# Mutating a minibinder against a Trypanosoma DUF1935 domain-containing protein

The target is a DUF1935 domain-containing protein from Trypanosoma.

Target sequence: MGGGASSTSCDDPTTTSRIKYRNGYPKVLGDEVIGCFSTVDETGEVMAPPGLLYRIVDRSKRQWTFYNDAKEYNMVITGYFGPLNIIKALGKAKMWREMPSGLLIVELVVEPLRTEPYLEGVVTDGFDLRFRALPT

Starting binder: QTINFTITVEIEGVIFRFKNENGVLVASSDNPKTPVRIEKDEEFVHVYIRLPSGRRFKFIFSRSELLQ

Backbone model:
């Protein structure tokens, strides 16, 4: 299932298609994976328990997508984006502007093994992403 | 030129912070018993952590996002 591309393998962390997923796989492929994390042992061998959360960036579509590879956690994602960012929330994500700071807040919950779009736009004014792994 | 960002992960009561300012990635935790280890290659920065429970995780950052 993983490592479907002819030039990649599941063990090579170069692109989204080369990421070794433990439980499932994302429904989208992006240009790169940013800030992902998964469960491994100290030797790098595949482990049970499952991996966790992946942020998938598609630069051509200017989209961020999250994939939750965990079976036991809901992933709560809260992003604090600088006020000058030109973005919109996608799918199930909710966005509002916090006053008086002017920050754009984008919030999303990704259930186990789900792929959920998060935002579209131009992110140039900085951000603070916060992830919480909540047991199901 | 890079976009400044912070990523904070809370899991099992431990908070890990990953901060990129001007292309320099710094990783830390709020628990002294959960050291972080960073390894770099041409395309990625890998950050390894170990929770007090013994569970281990790896965070992966694309060097292209860090070094723009």
């Amino acid at each position: 299932m993983g490592g479907g591309a002819s030039s990649t393998s599941c063990d090579d962390p170069t692109t989204t298609s080369r990421i070794k997923y433990r439980n499932g796989y994302p429904k989208v492929l992006g240009d790169e994976v940013i800030g992902c994390f998964s469960t491994v042992d100290e030797t790098g061998e595949v482990m049970a328990p499952p991996g966790l959360l992946y942020r998938i960036v598609d630069r051509s579509k200017r989209q961020w997508t999250f994939y939750n590879d965990a079976k036991e956690y809901n992933m709560v994602i809260t992003g604090y984006f600088g006020p000058l960012n030109i973005i919109k929330a996608l799918g199930k994500a909710k966005m509002w502007r916090e006053m008086p700071s002017g920050l754009l807040i984008v919030e999303l919950v990704v259930e186990p093994l789900r792929t959920e779009p998060y935002l579209e736009g131009v992110v140039t004014d900085g951000f603070d992403l916060r992830f919480r792994a909540l047991p199901t | 030129q890079t976009i400044n960002f912070t990523i904070t992960v809370e899991i099992e009561g431990v908070i890990f912070r990953f901060k990129n300012e001007n292309g320099v990635l710094v990783a830390s935790s709020d628990n002294p018993k959960t050291p972080v280890r960073i390894e770099k290659d041409e395309e990625f920065v890998h950050v390894y952590i170990r929770l007090p429970s013994g569970r281990r995780f790896k965070f992966i950052f694309s060097r292209s996002e860090l070094l723009q």

Every structure and effect on binding described here comes from computation, not experiment.

## F57Y

Binder F57, on strand 6, rests against target S38, T39 and L52. Adding a hydroxyl is predicted to be deleterious. Tyrosine keeps those neighbours, but binder R55 loses its salt bridge to target E72, perhaps because the hydroxyl disturbs nearby packing.

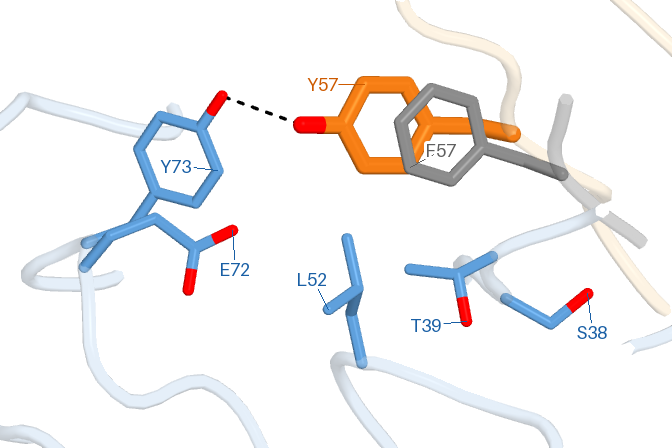
F57Y near target S38, T39 and L52, with the old side chain gray, the new one orange and target residues blue. Throughout, dashed lines are the polar contacts of just the one model drawn; the description keeps to bonds found in a majority of the models.

## I3H+K58E

Binder loop residue I3 touches target F127, while K58 on strand 6 pairs backbones with target S38. Predicted affinity decreases. The model cannot place this mutant reliably, so contacts offer no explanation.

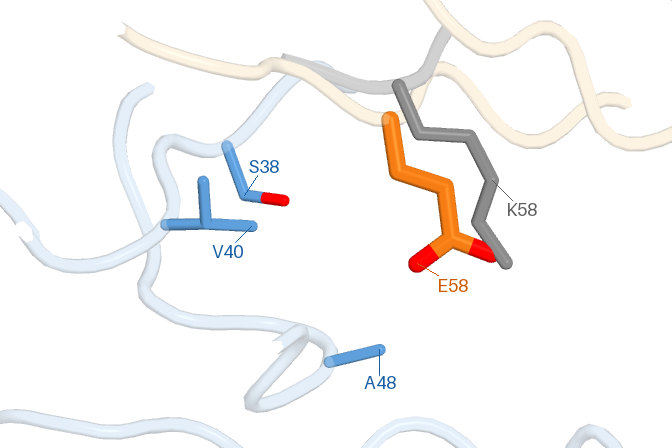
K58E with target S38, V40 and A48.

## I11L+R55N

On binder strand 1, I11 grazes target Y73 and A133; on strand 6, R55 forms a salt bridge with target E72 and a hydrogen bond with Y73. The mutant is less likely to bind, by the model. Its pose is uncertain, so blaming the missing charge would be a guess.

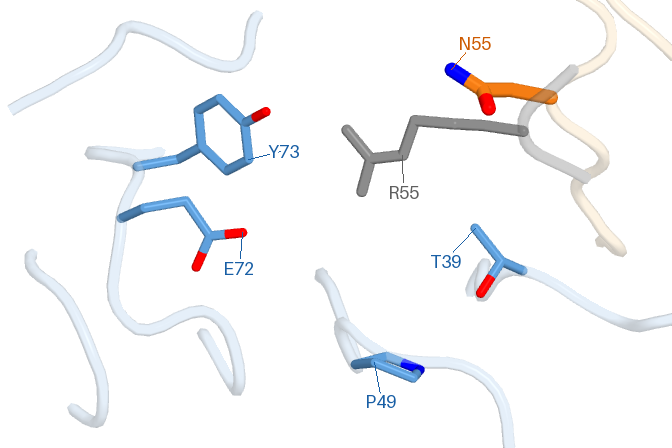
Binder R55N with target E72 and Y73.

## F57K+E65Q

Binder F57 contacts target S38, T39 and L52, and E65, in the binder's helix, touches target I34 and pairs with target R55. Predicted affinity decreases sharply. No dependable pose emerges; a charge beside hydrophobic L52 could be costly, but neither mutation is isolated.

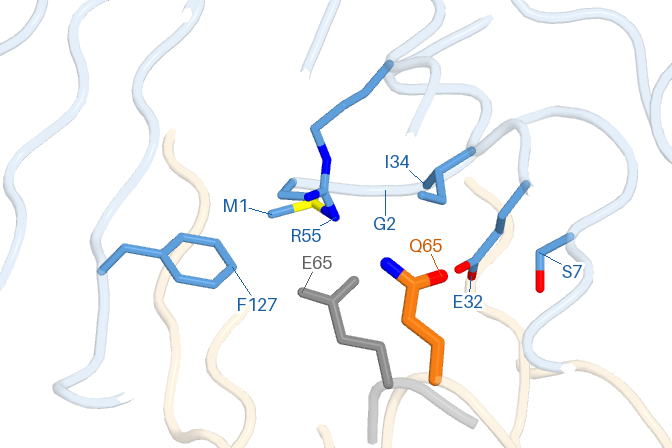
E65Q with target E32, I34 and R55.

## T6V

T6, on binder strand 1, hydrogen-bonds through its backbone to target F127 and L129 and touches D128. With valine, the modelled interface deteriorates. Those contacts survive, but binder R17 approaches the like-charged target R130, and binder R55 loses target E72, suggesting an indirect cost.

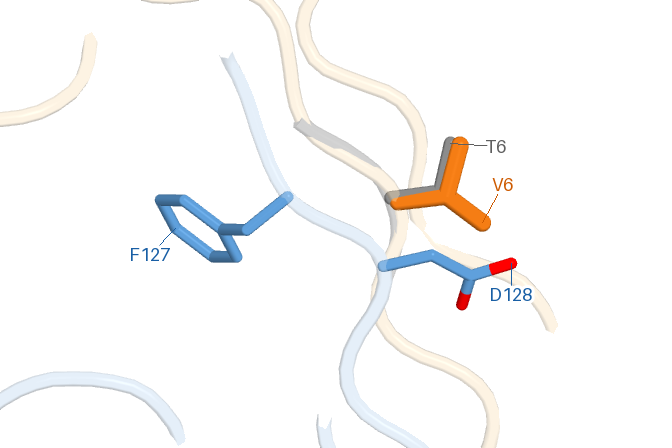
T6V with target F127 and D128.

## V9F

Further along strand 1, binder V9 lies against target F37 and F131. Phenylalanine is predicted to be beneficial, and this mutant becomes the working design. The ring keeps both partners and reaches target A133, probably filling the hydrophobic surface better. Binder N4 gains a backbone bond to target F127, although binder I3 loses that residue and S64 its bond to target E32.

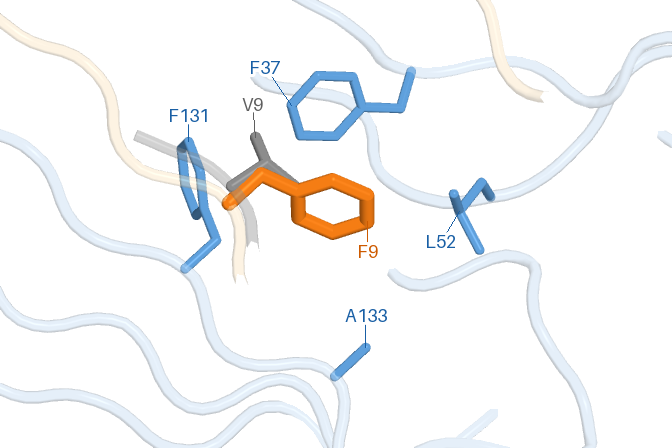
V9F with target F37, F131 and A133.

## I49F+P52V

Neither binder I49, on strand 5, nor loop residue P52 contacts the target consistently. Predicted affinity increases, and both mutations carry forward. F49 only brushes target F37, but the binder shifts: its F9 reaches target M75, I3 regains target F127, and D41 forms a salt bridge with target R18. The benefit may come from this reseating, with neither mutation individually credited.

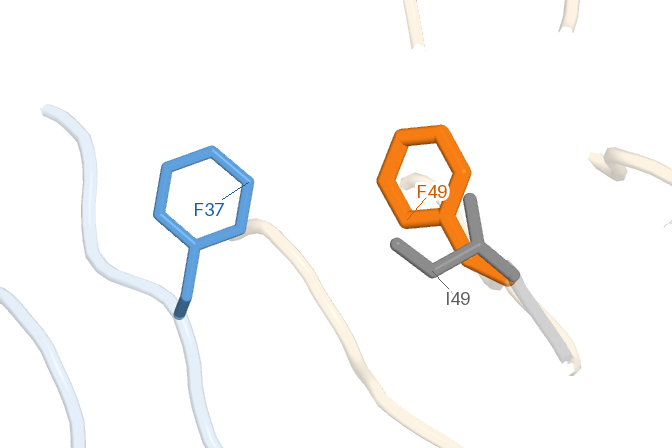
I49F with target F37.

## R56K

Binder R56, on strand 6, shares a backbone bond with target V40 and touches V40 and E42. Lysine is predicted to be neutral, so arginine stays. The V40 contacts persist, which may matter more than the lost E42 contact.

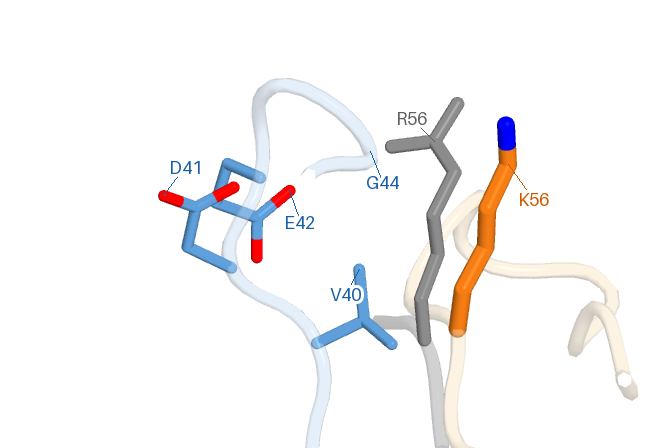
R56K with target V40 and E42.

## E43Y

Binder loop residue E43 forms a salt bridge with target R18. Predicted affinity hardly changes, and the mutation is not kept. Tyrosine finds no stable partner, suggesting that the bridge is dispensable.

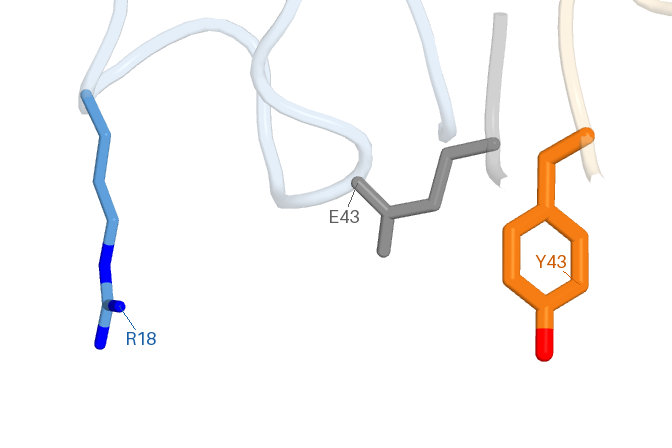
E43Y with target R18.

## K58H

Binder K58 meets target S38 through a backbone hydrogen bond. The modelled interface improves, and histidine joins the working design. Its backbone bonds to target F37 instead, while binder E12 gains contact with target Y73 and binder F44 with target I19. Adjusted strand pairing seems a likelier cause than any direct contact by the ring.

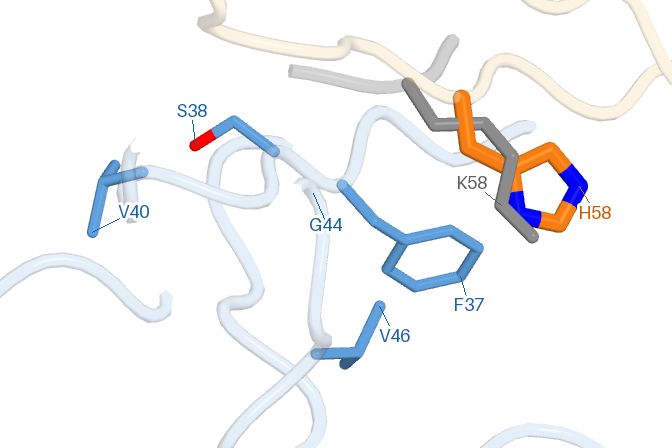
K58H with target F37 and S38.

## F9Y+F61Y

Binder F9 sits against target M75, F131 and A133, and F61, on strand 6, against target I34. The pair is predicted to be strongly deleterious. Y61 retains I34, but Y9 keeps only F131. A hydroxyl may suit the nonpolar surroundings of position 9 poorly, though either mutation could contribute.

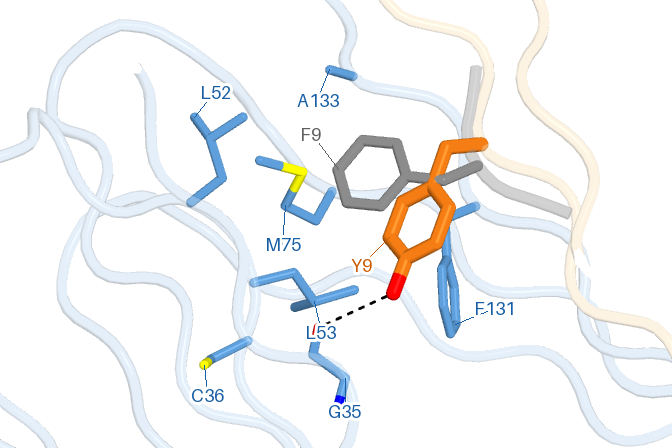
F9Y with target M75, F131 and A133.

## R56I

In the working design, binder R56 makes a backbone hydrogen bond to target T39. Isoleucine leaves predicted affinity about level and is not adopted. It touches target V40 and pairs with its backbone, apparently an even trade.

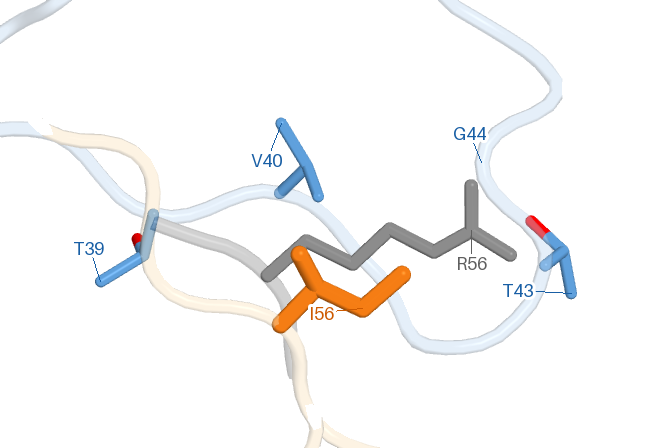
R56I with target T39 and V40.

## I11K+S64T

Binder I11 now nestles against target L52, Y73 and A133, while helix residue S64 hydrogen-bonds to target E32 and R59. This mutant is far less likely to bind, by the model. T64 keeps both bonds, but K11 moves to target P135, the binder shifts, and its T6 loses a backbone bond to target F127. Lysine's poor fit to a hydrophobic patch is plausibly responsible, though it is not tested alone.

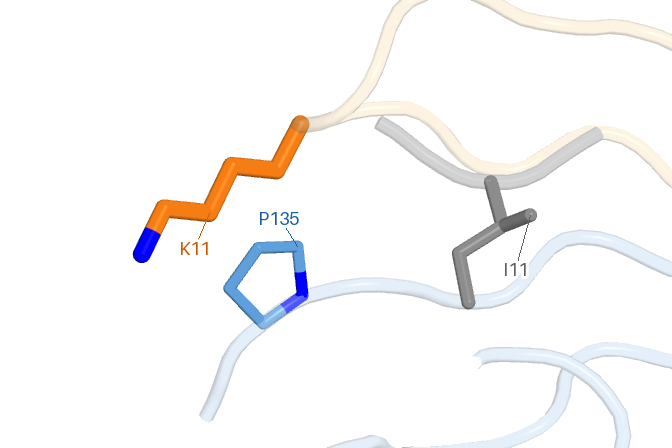
I11K with target P135, the old binder overlaid on the new pose.

## E43N

Asparagine removes the charge that pairs binder E43 with target R18. The predicted effect is neutral, and E43 remains. N43 only skims R18, again implying that this bridge adds little.

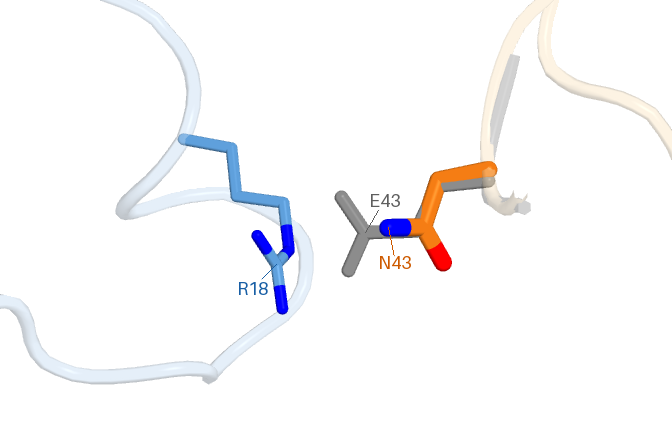
E43N with target R18.

## T6H+E42K

Binder T6 pairs with the backbone of target F127 and L129 and touches D128; binder loop residue E42 has no lasting target partner. The modelled interface holds steady, and neither mutation is kept. H6 preserves those contacts, and K42 stays unengaged. Valine also preserves them, so local contacts do not explain the differing outcomes.

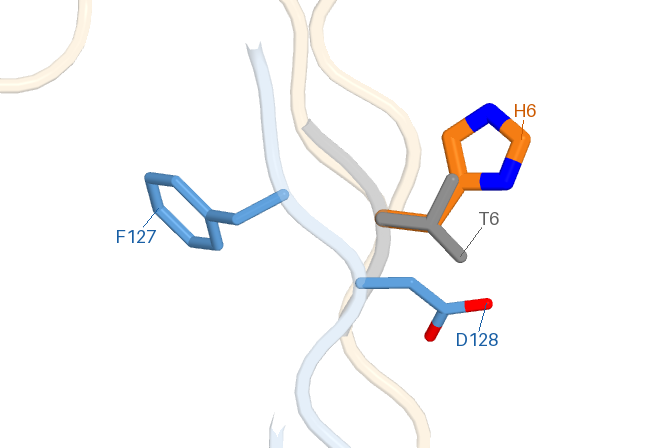
T6H with target F127 and D128.

## E65P

Binder E65 leans on target I34 and forms a salt bridge with target R55. Proline is predicted to be neutral and is not carried forward. Both contacts disappear, suggesting that this position near the chain's end contributes little.

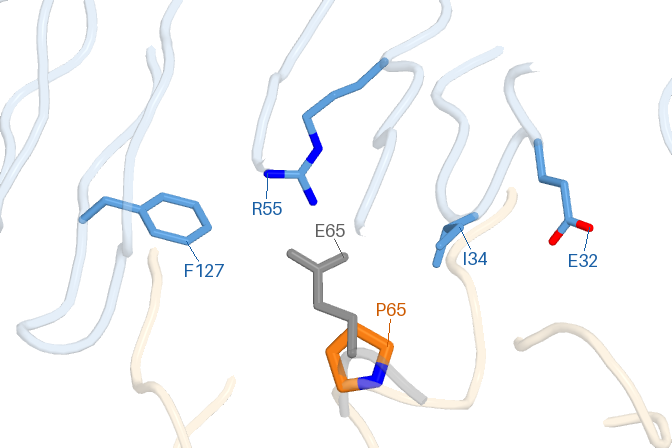
E65P with target I34 and R55.

## F61K

The ring of binder F61 lies against target I34. With lysine, the modelled interface deteriorates severely. K61 still reaches I34 but brings a positive charge near target R55, so repulsion probably compounds the loss of the ring.

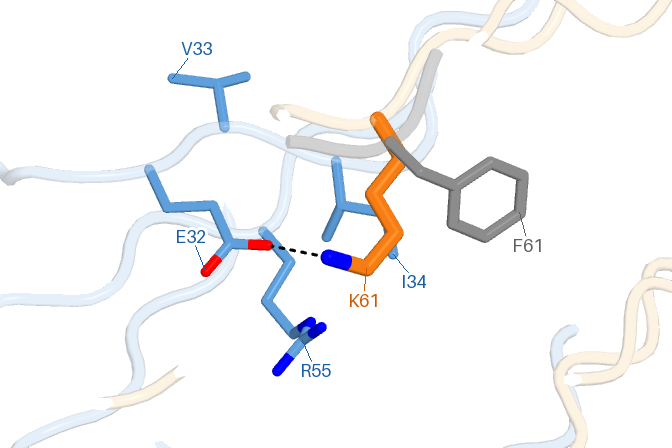
F61K with target I34 and R55.

## E43D

Aspartate shortens binder E43, the salt-bridge partner of target R18. Predicted affinity is essentially unchanged, so the working design stands. D43 keeps the bridge and adds contact with target T15, consistent with a tolerant position.

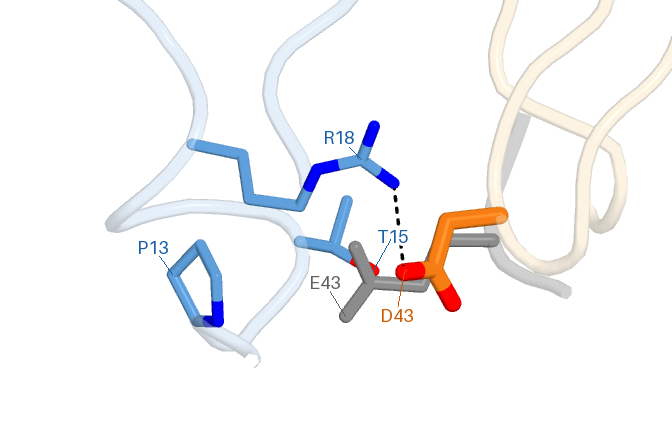
E43D with target T15 and R18.

## F5N+F9L

On binder strand 1, F5 touches target F127, and F9 touches target M75, F131 and A133. Together the mutations are predicted to be neutral, and neither is retained. N5 still touches F127 and hydrogen-bonds to its backbone, while L9 contacts target F37 and F131. Leucine may be an adequate hydrophobe, or the new bond may offset a loss.

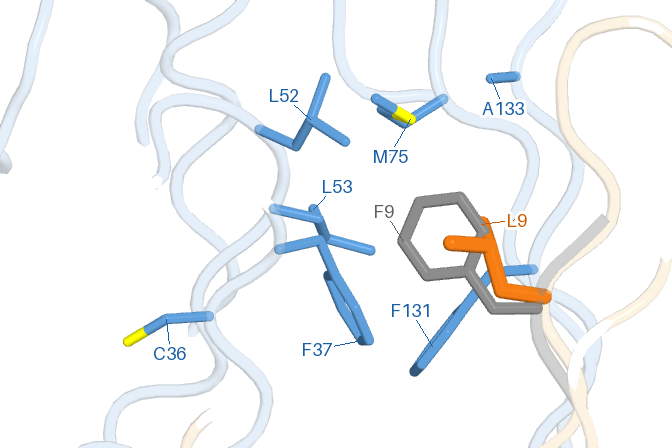
F9L with target F37, M75, F131 and A133.

## What the predictions favor

The best design is V9F+I49F+P52V+K58H, with a confidently modelled interface and far better predicted binding than the start.

Final sequence: QTINFTITFEIEGVIFRFKNENGVLVASSDNPKTPVRIEKDEEFVHVYFRLVSGRRFHFIFSRSELLQ

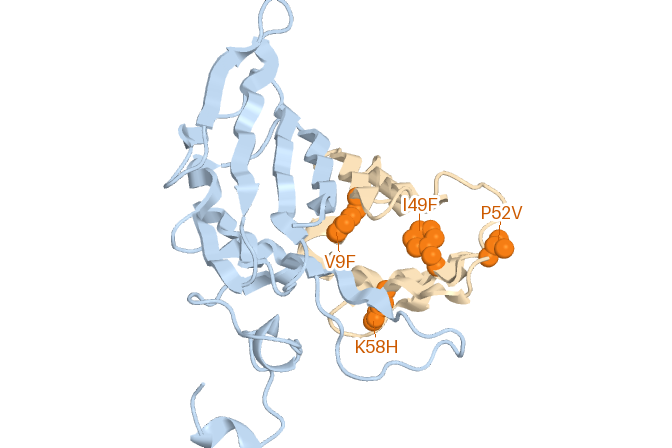
The final complex, with the target pale blue, the binder pale orange and mutated side chains as orange spheres.

The predictions favor two stretches of backbone pairing: binder residues 4, 6, 8 and 10 along target F127 to A133, and binder residues 58 and 60 along target F37 and G35. Histidine is preferred to lysine at 58, and F49 with V52 helps despite little direct contact.

Among binder side chains, the model favors a large hydrophobe at 9 against target M75, F131 and A133, isoleucine at 11 against target L52 and Y73, and phenylalanine at 57 and 61. Small hydroxyl-bearing residues at 62 and 64 supply hydrogen bonds to target E32. Binder positions 43 and 56 tolerate every replacement tried, and the salt bridge from 65 appears optional.

The clearest thing to avoid is lysine at binder position 61, beside target R55. F57Y and T6V also lower predicted affinity on their own. Lysine at 11 or 57 and tyrosine at 9 or 61 look risky, though that evidence comes only from double mutants.